Mutating a nanobody against a clostridial thioredoxin

The surface this nanobody covers on thioredoxin from Clostridia is made of two helical stretches, with a few loop and strand residues alongside. The helices display a cluster of aromatic and small hydrophobic side chains, mixed with polar and charged ones.

Target sequence: MKVINEAEFANEVKDGLVLVDFYADWCGPCKMLSPLLEEINSEDENIKIVKVNVDNSQFLANYFDIKSIPTLVLLKDGQFIHRLTGFRPKSVIKKLISQGK

Starting nanobody: QWQLVESGGGLVQAGGSLRLSCTASGFTFSSYDFGWYRQTAGNEREWVAFIRSSGSAQYADSVKGRFTISRDNAKNTVYLQMNSLKPEDTAVYYCATANKRYPFLFDYWGQGTPVTVSS

Structure prediction before any mutation:
């Protein structure tokens, strides 16, 4: 899964269904979430999963109102669909993704 | 067609205040979101503040409580009120217009206004 910065963000999310994982390196629950996202990424050809380090882009964290990490934001064609905060099991994440299909 | 012109920069002593202005010329100012960025030599530019067309505002942690972004749609102008200035606020300040469809993307940038904060 690609870690993207503020400059890359628009090009990575403007087309299609994209799940954005807002995380930080110091975040234990974020580390637990990553393997679940890798599984989903390998199983679903129609979802693009990218990561944003909140310590490296205060603008994106503020723009999306990220108050806690991890936070998953679902975008379709660059438009906000839904979010989940905190660590969640794979089935809950897959249900979030289905809301954009 | 779009022009963004920043003004109000200059030399100020630490603890002082400055008000930056960004005047936009073009079409529908009131429907666009705007941001302020700043840049020191040899570094990437740093986000400072963002104001939505609604007037709601967000700030980088380093300026919260000291800086205020505002807009006057009648004058096609965005402001950055900078209070309690520190030497670390020394930079060239740029305003930028957010893309209307993707407001996390900035399409148009001003030429910048330099701010120097001396001890």
């Amino acid at each position: 899964m690609k870690v993207i910065n503020e400059a890359e963000f628009a090009n990575e999310v403007k087309d299609g269904l994209v799940l954005v994982d807002f995380y930080a390196d110091w975040c234990g629950p974020c580390k637990m979430l990553s393997p679940l996202l890798e599984e989903i990424n390998s199983e679903d050809e129609n979802i693009k999963i990218v990561k944003v380090n909140v310590d490296n882009s205060q603008f994106l964290a503020n723009y999306f109102d990220i108050k806690s990490i991890p936070t998953l934001v679902l975008l379709k064609d660059g438009q906000f669909i839904h979010r989940l905060t905190g660590f969640r099991p794979k089935s809950v994440i897959k249900k979030l993704i289905s809301q954009g299909k | 067609q779009w022009q963004l012109v920043e003004s109000g920069g200059g030399l100020v002593q630490a603890g002082g205040s400055l008000r930056l202005s960004c005047t936009a010329s073009g079409f529908t100012f009131s429907s666009y979101d705007f941001g302020w960025y700043r840049q020191t030599a040899g570094n990437e530019r740093e986000w400072v503040a963002f104001i939505r067309s609604s007037g709601s505002a967000q700030y980088a942690d380093s300026v919260k409580g000291r800086f205020t972004i505002s807009r006057d749609n009648a004058k096609n102008t965005v402001y950055l009120q900078m209070n309690s200035l520190k030497p670390e606020d020394t930079a060239v300040y740029y305003c930028a217009t957010a893309n209307k469809r993707y407001p996390f993307l900035f399409d148009y940038w001003g030429q910048g206004t330099p701010v120097t904060v001396s001890s």

Residues are numbered sequentially along each chain, without an antibody scheme. The binder's CDR3 loop reaches both helical stretches and the target's Gly78 and Gln79. CDR2 lies against target Phe59, Asn62 and Tyr63, and the framework extends the footprint to target Glu6 and Gln58.

Structures and outcomes here are computed rather than measured, with binding predicted from how a model scores the interface. Each mutant is built on the best design so far, called the template, and compared with it.

1. What does F104Y do in CDR3? Prediction: binding is stronger, and this mutant becomes the template. The binder's Phe104 nestles among target Phe9, Ala10, Val13, Phe59, Tyr63 and Phe64. Tyrosine keeps these contacts, apart from Phe59, and adds a hydrogen bond to the backbone of target Gly78. The likely advantage is a ring that still suits the hydrophobic cluster while its hydroxyl finds a polar partner.

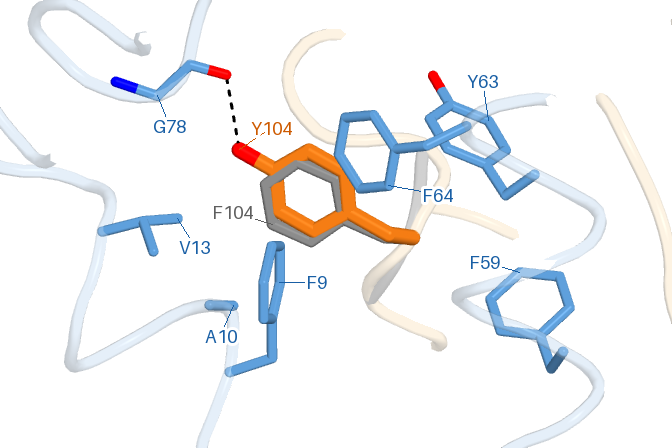
F104Y among target Phe9, Ala10, Val13, Phe59, Tyr63, Phe64 and Gly78, with the old side chain gray, the new one orange and target residues blue. Each close-up shows one of several predicted models, with close polar atoms joined by dashes; the text follows the consensus of the predictions, so the two can differ.

2. How does F106L fare, further along the same loop? Prediction: the mutant is far inferior by the score. The binder's Phe106 rests against target Phe59, whereas with leucine the model cannot place the nanobody reliably. Leucine is also hydrophobic, so the size or flat face of the ring may be what matters. Phe106 stays.

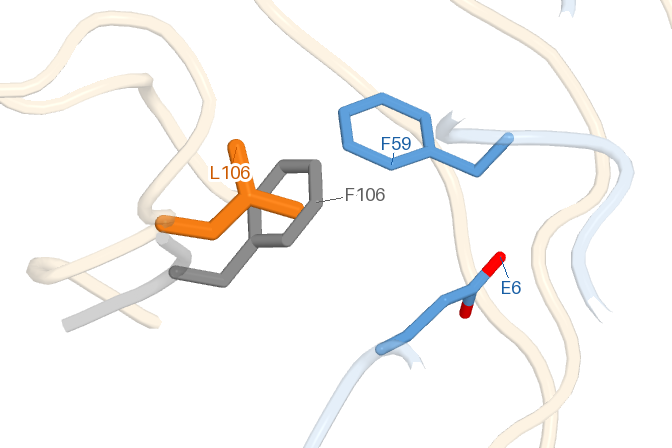
F106L with target Glu6 and Phe59.

3. What follows from Y102T in CDR3? Prediction: binding is much weaker, and the template is unchanged. The binder's Tyr102 lies against target Lys14 and Gly78, but threonine makes no lasting contact, probably because it is too short. A new contact between binder Tyr104 and target Gly78 does not compensate.

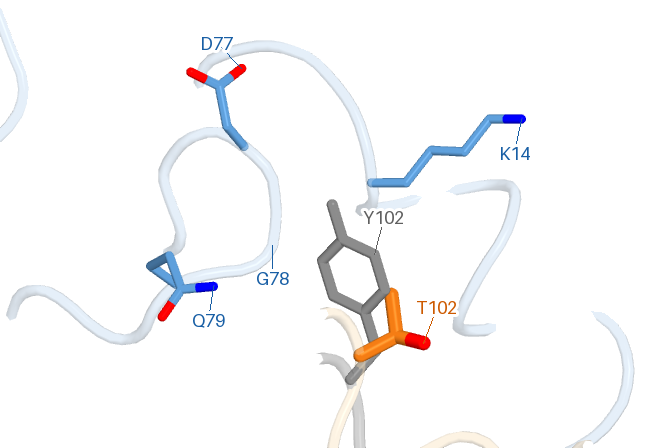
Y102T with target Lys14, Asp77, Gly78 and Gln79.

4. What is the effect of L105P, also in CDR3? Prediction: the effect is strongly negative, so leucine remains. The binder's Leu105 covers target Ala10, and the proline mutant has no dependable binding geometry. Proline restricts the backbone and lacks an amide hydrogen, so it may distort the loop between binder Tyr104 and Phe106.

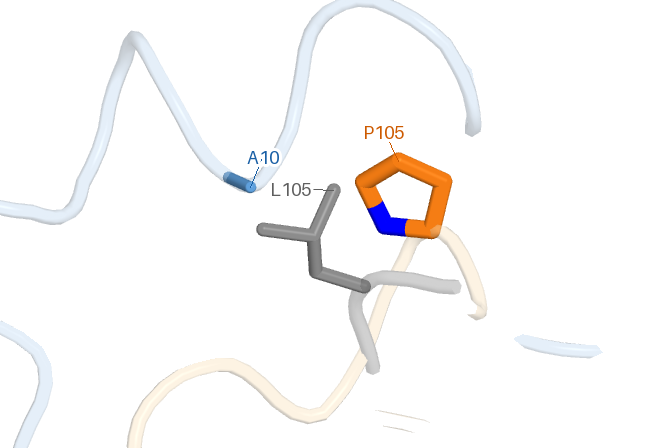
L105P with target Ala10.

5. What happens when R52E reverses a charge in CDR2? Prediction: the mutant underperforms badly in silico and is set aside. The binder's Arg52 leans on target Tyr63 and hydrogen-bonds to its backbone. With glutamate, the nanobody's placement becomes uncertain. One possible reason is that a negative charge sits poorly beside an aromatic ring and backbone carbonyls.

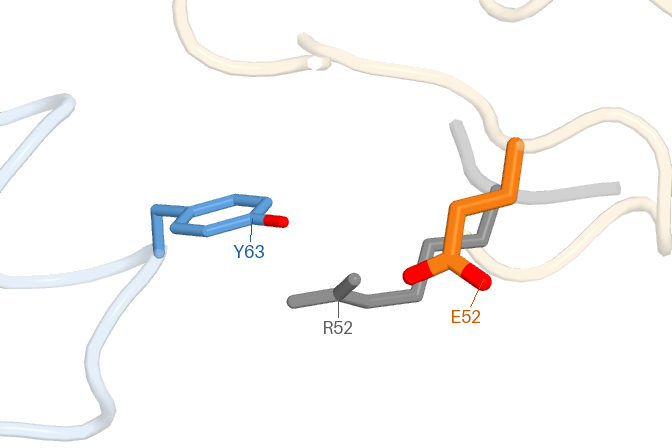
R52E with target Tyr63.

6. How do R52I and Q58Y behave together in CDR2? Prediction: the nanobody binds far more weakly, and neither mutation is kept. In the template, binder Arg52 and Gln58 contact target Tyr63 and Asn62, respectively, each with a hydrogen bond to the target backbone. The mutant yields no trustworthy complex to inspect, and the loss cannot be assigned to either mutation alone.

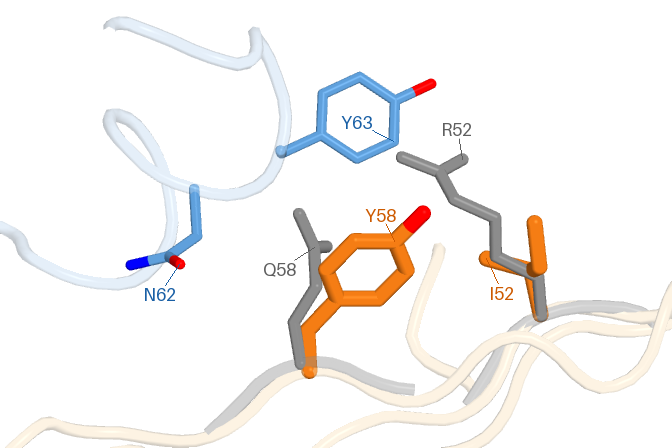
R52I and Q58Y, laid onto the template's pose, with target Asn62 and Tyr63.

7. What comes of pairing D33N in CDR1 with F50Y in CDR2? Prediction: the pair is superior by the score, and both mutations enter the template. Binder position 33 has no stable target contact as either aspartate or asparagine, while the ring at 50 meets target Phe59 and Tyr63 before and after. The pair removes a negative charge and adds a hydroxyl, but the contacts do not explain the gain.

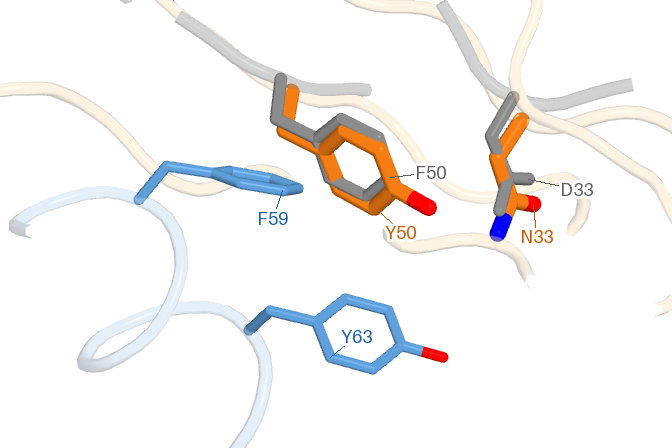
D33N and F50Y with target Phe59 and Tyr63.

8. Where does the CDR3 double mutant R101N and Y104V land? Prediction: it underperforms the template by a wide margin in silico and is dropped. Binder Arg101 uses its backbone to hydrogen-bond to target Gln79, and Tyr104 sits in the target's hydrophobic cluster. The mutant cannot be positioned with confidence. Valine's lack of a ring and hydroxyl is a plausible cause, although R101N may contribute.

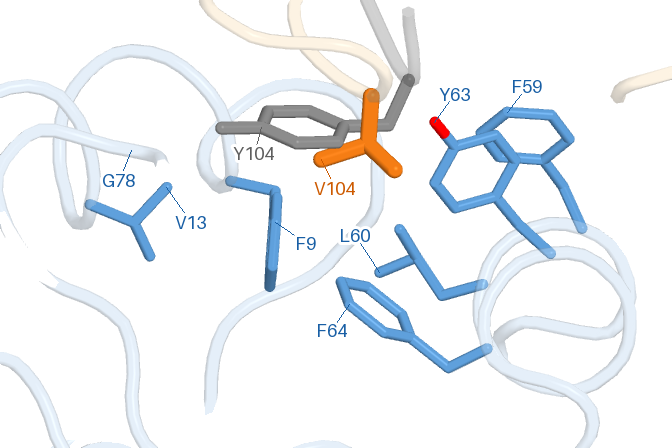
Y104V with target Phe9, Val13, Phe59, Leu60, Tyr63, Phe64 and Gly78.

9. What does Q58L do in the binder's CDR2? Prediction: this mutant binds more tightly and takes over as the template. Leucine stays against target Asn62 but gives up glutamine's hydrogen bond to that residue's backbone, and binder Arg52 loses its packing against target Tyr63. These losses do not account for a gain. Perhaps leucine is simply less costly to remove from water than a polar amide.

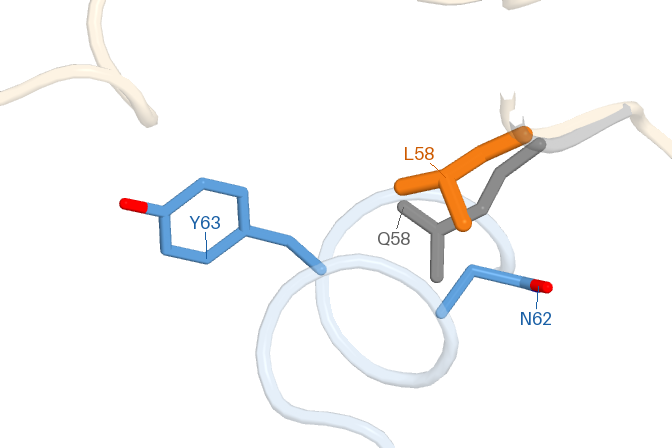
Q58L with target Asn62 and Tyr63.

10. How does Y102T behave on this newer template? Prediction: the effect is again strongly negative, and tyrosine is retained. Where binder Tyr102 presses against target Lys14 and Gly78, threonine only grazes Gly78 and Gln79. The same outcome in two backgrounds suggests a local need for a longer side chain.

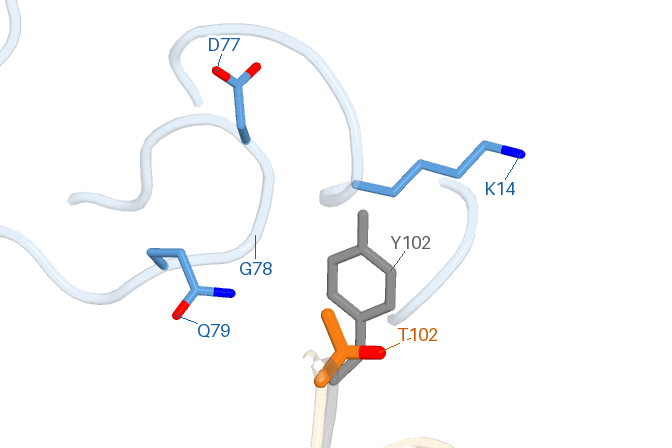
Y102T beside target Lys14, Asp77, Gly78 and Gln79.

11. What about Y59Q in CDR2? Prediction: binding is essentially unchanged, so the template keeps its tyrosine. The binder's Tyr59 only brushes target Asn62, and glutamine makes similarly faint contact with target Gln58 and Asn62. This position appears too peripheral for the swap to matter.

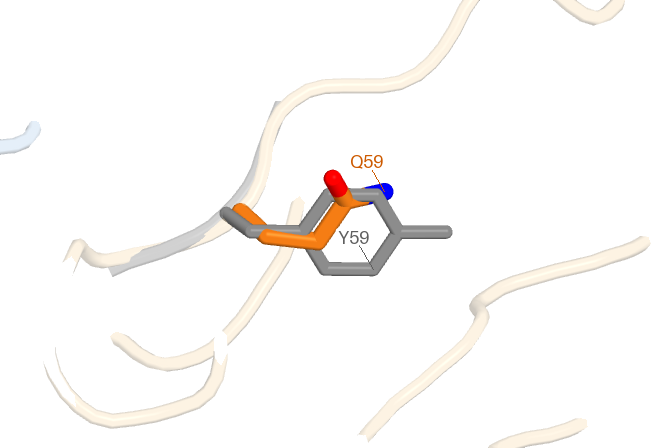
Y59Q, with no target residue close enough to be drawn.

12. How does L105I, a swap between isomers, compare? Prediction: it is inferior by the score and is not carried forward. Isoleucine still touches target Ala10, as leucine does, but the neighbouring binder Tyr104 loses its own contact with that alanine. Branching closer to the backbone may nudge the loop, which would fit the poor tolerance of proline here.

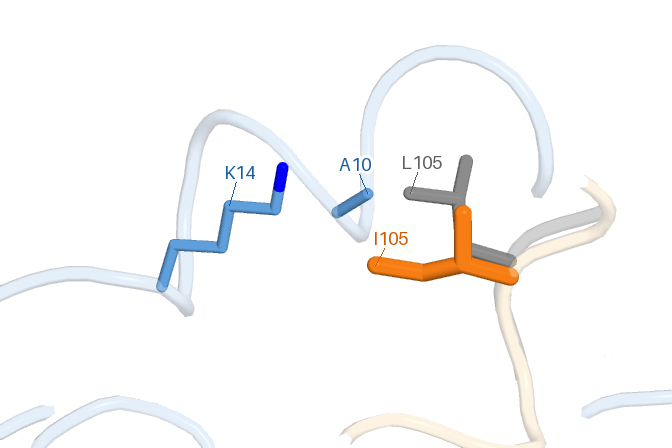
L105I with target Ala10 and Lys14.

13. What is the result of Y102G? Prediction: binding is far weaker, leaving the template as it is. The contacts of binder Tyr102 with target Lys14 and Gly78 disappear, and glycine forms nothing consistent in their place. As with threonine, lost reach is the likely cause, and glycine may also make CDR3 more flexible.

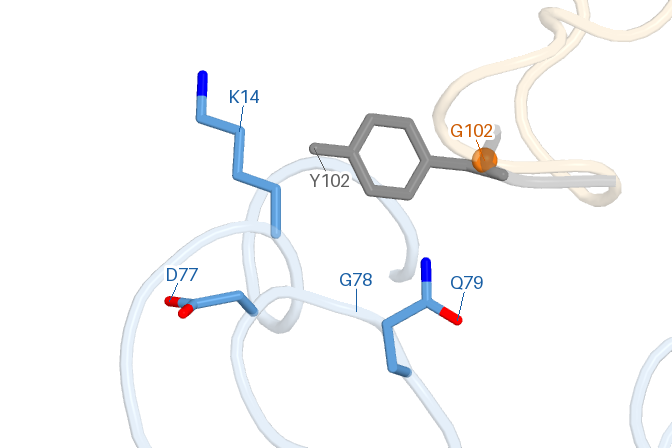
Y102G with target Lys14, Asp77, Gly78 and Gln79.

14. What do Y102L and P103L do side by side in CDR3? Prediction: the mutant underperforms in silico, and neither mutation is adopted. Binder Leu102 preserves the contacts with target Lys14 and Gly78, and Leu103 meets target Tyr63 as proline does. Binder Arg101 even gains a hydrogen bond to the backbone of target Asp77, so the contacts leave the decline unexplained. Losing tyrosine's flat ring, proline's rigidity or both could be responsible.

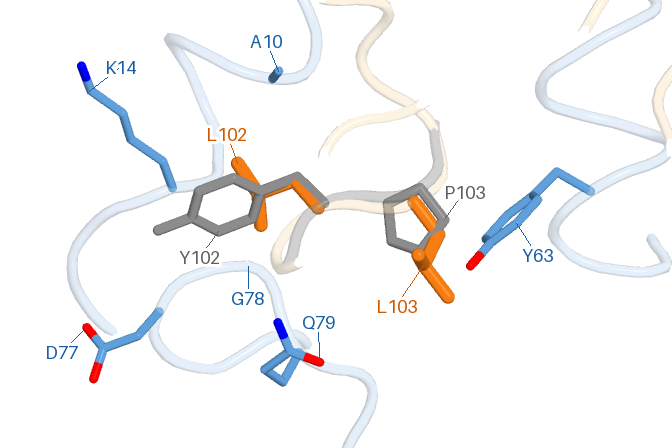
Y102L and P103L with target Ala10, Lys14, Tyr63, Asp77, Gly78 and Gln79.

15. What if Y50F restores the original ring in CDR2? Prediction: the nanobody binds more weakly, so Tyr50 stays. Both rings lie against target Phe59 and Tyr63. Because binder Asn33 remains in place, this mutant isolates the hydroxyl at position 50 and indicates that it helps in this template, though the contacts do not show how.

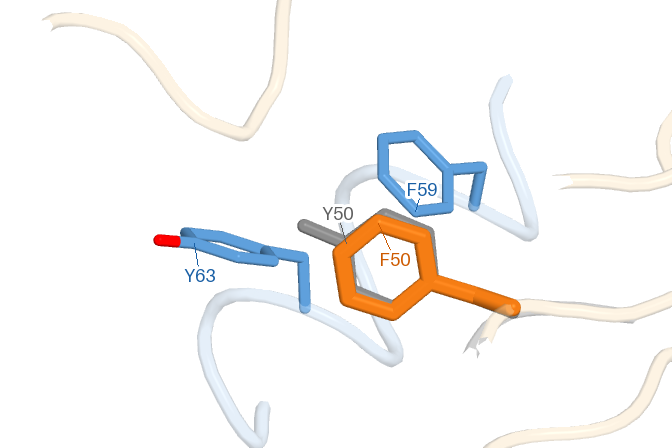
Y50F with target Phe59 and Tyr63.

16. How does Y50N fare at the same position? Prediction: the effect is large and negative, and the template stands. With asparagine replacing the ring that meets target Phe59 and Tyr63, the model finds no convincing arrangement of the two proteins. A polar group alone seems insufficient, and the ring probably supplies the packing this aromatic surface needs.

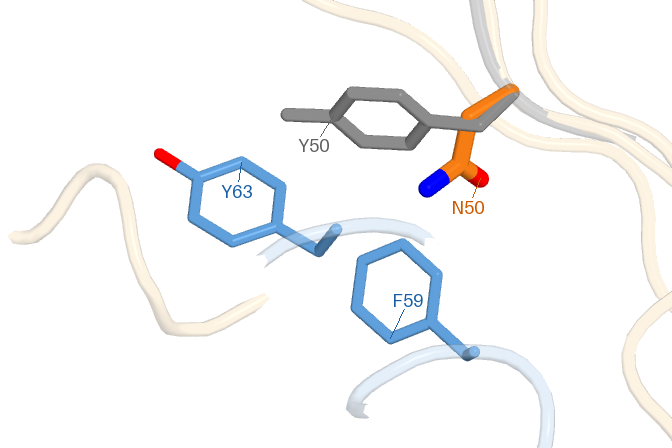
Y50N, laid onto the template's pose, with target Phe59 and Tyr63.

17. What does R52F do in CDR2? Prediction: the mutant is about level with the template by the score, and arginine stays. In this template binder Arg52 only skims target Tyr63, while phenylalanine settles against it without a clear benefit. Arginine thus appears replaceable here, which suggests that the R52E result may owe more to glutamate's charge, although the templates differ.

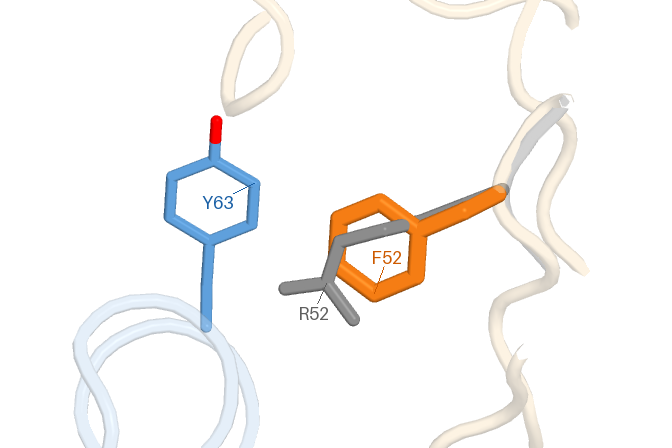
R52F with target Tyr63.

The best design overall is mutant 9, which carries D33N, F50Y, Q58L and F104Y. Its predicted binding is far stronger than that of the starting nanobody, and its interface is modelled with confidence.

Final sequence: QWQLVESGGGLVQAGGSLRLSCTASGFTFSSYNFGWYRQTAGNEREWVAYIRSSGSALYADSVKGRFTISRDNAKNTVYLQMNSLKPEDTAVYYCATANKRYPYLFDYWGQGTPVTVSS

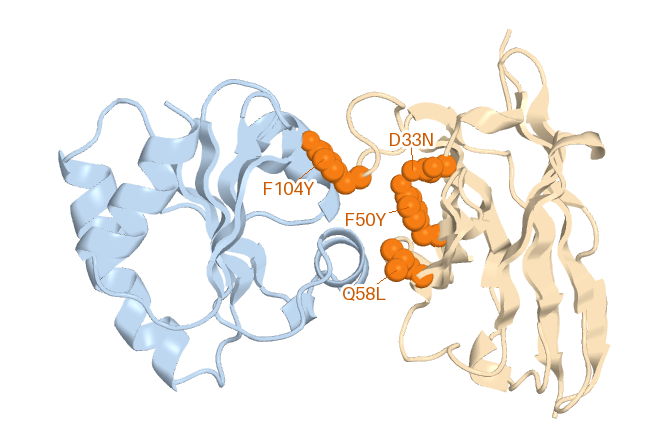
The whole final complex, with the target pale blue, the binder pale orange and the side chains that differ from the start as orange spheres.

What does this target want from a binder? The predictions favor an aromatic CDR3 centred on binder Tyr104, which in the final model contacts target Phe9, Ala10, Val13, Phe59, Tyr63 and Phe64 and hydrogen-bonds to the backbone of Gly78. Around it they favor binder Tyr102 reaching target Lys14 and Gly78, Leu105 over target Ala10, and Phe106 against target Phe59. Binder Arg101 and Pro103 also make contacts, but neither is mutated alone.

In the binder's CDR2, the predictions prefer tyrosine at 50, facing target Phe59 and Tyr63, and leucine over glutamine at 58, beside target Asn62. There is some freedom at binder position 52, which accepts phenylalanine, and at 59, which accepts glutamine. The separate value of binder Asn33 is unknown, as is that of the framework contacts made by Tyr37, Trp47 and Asp61.

The binder changes that the predictions disfavor are short side chains at 102, proline or isoleucine at 105, glutamate at 52, and replacing the ring with asparagine at 50 or leucine at 106. On this surface, aromatic rings appear to supply much of the fit, and at binder positions 50 and 104 predicted binding is stronger when the ring also carries a hydroxyl.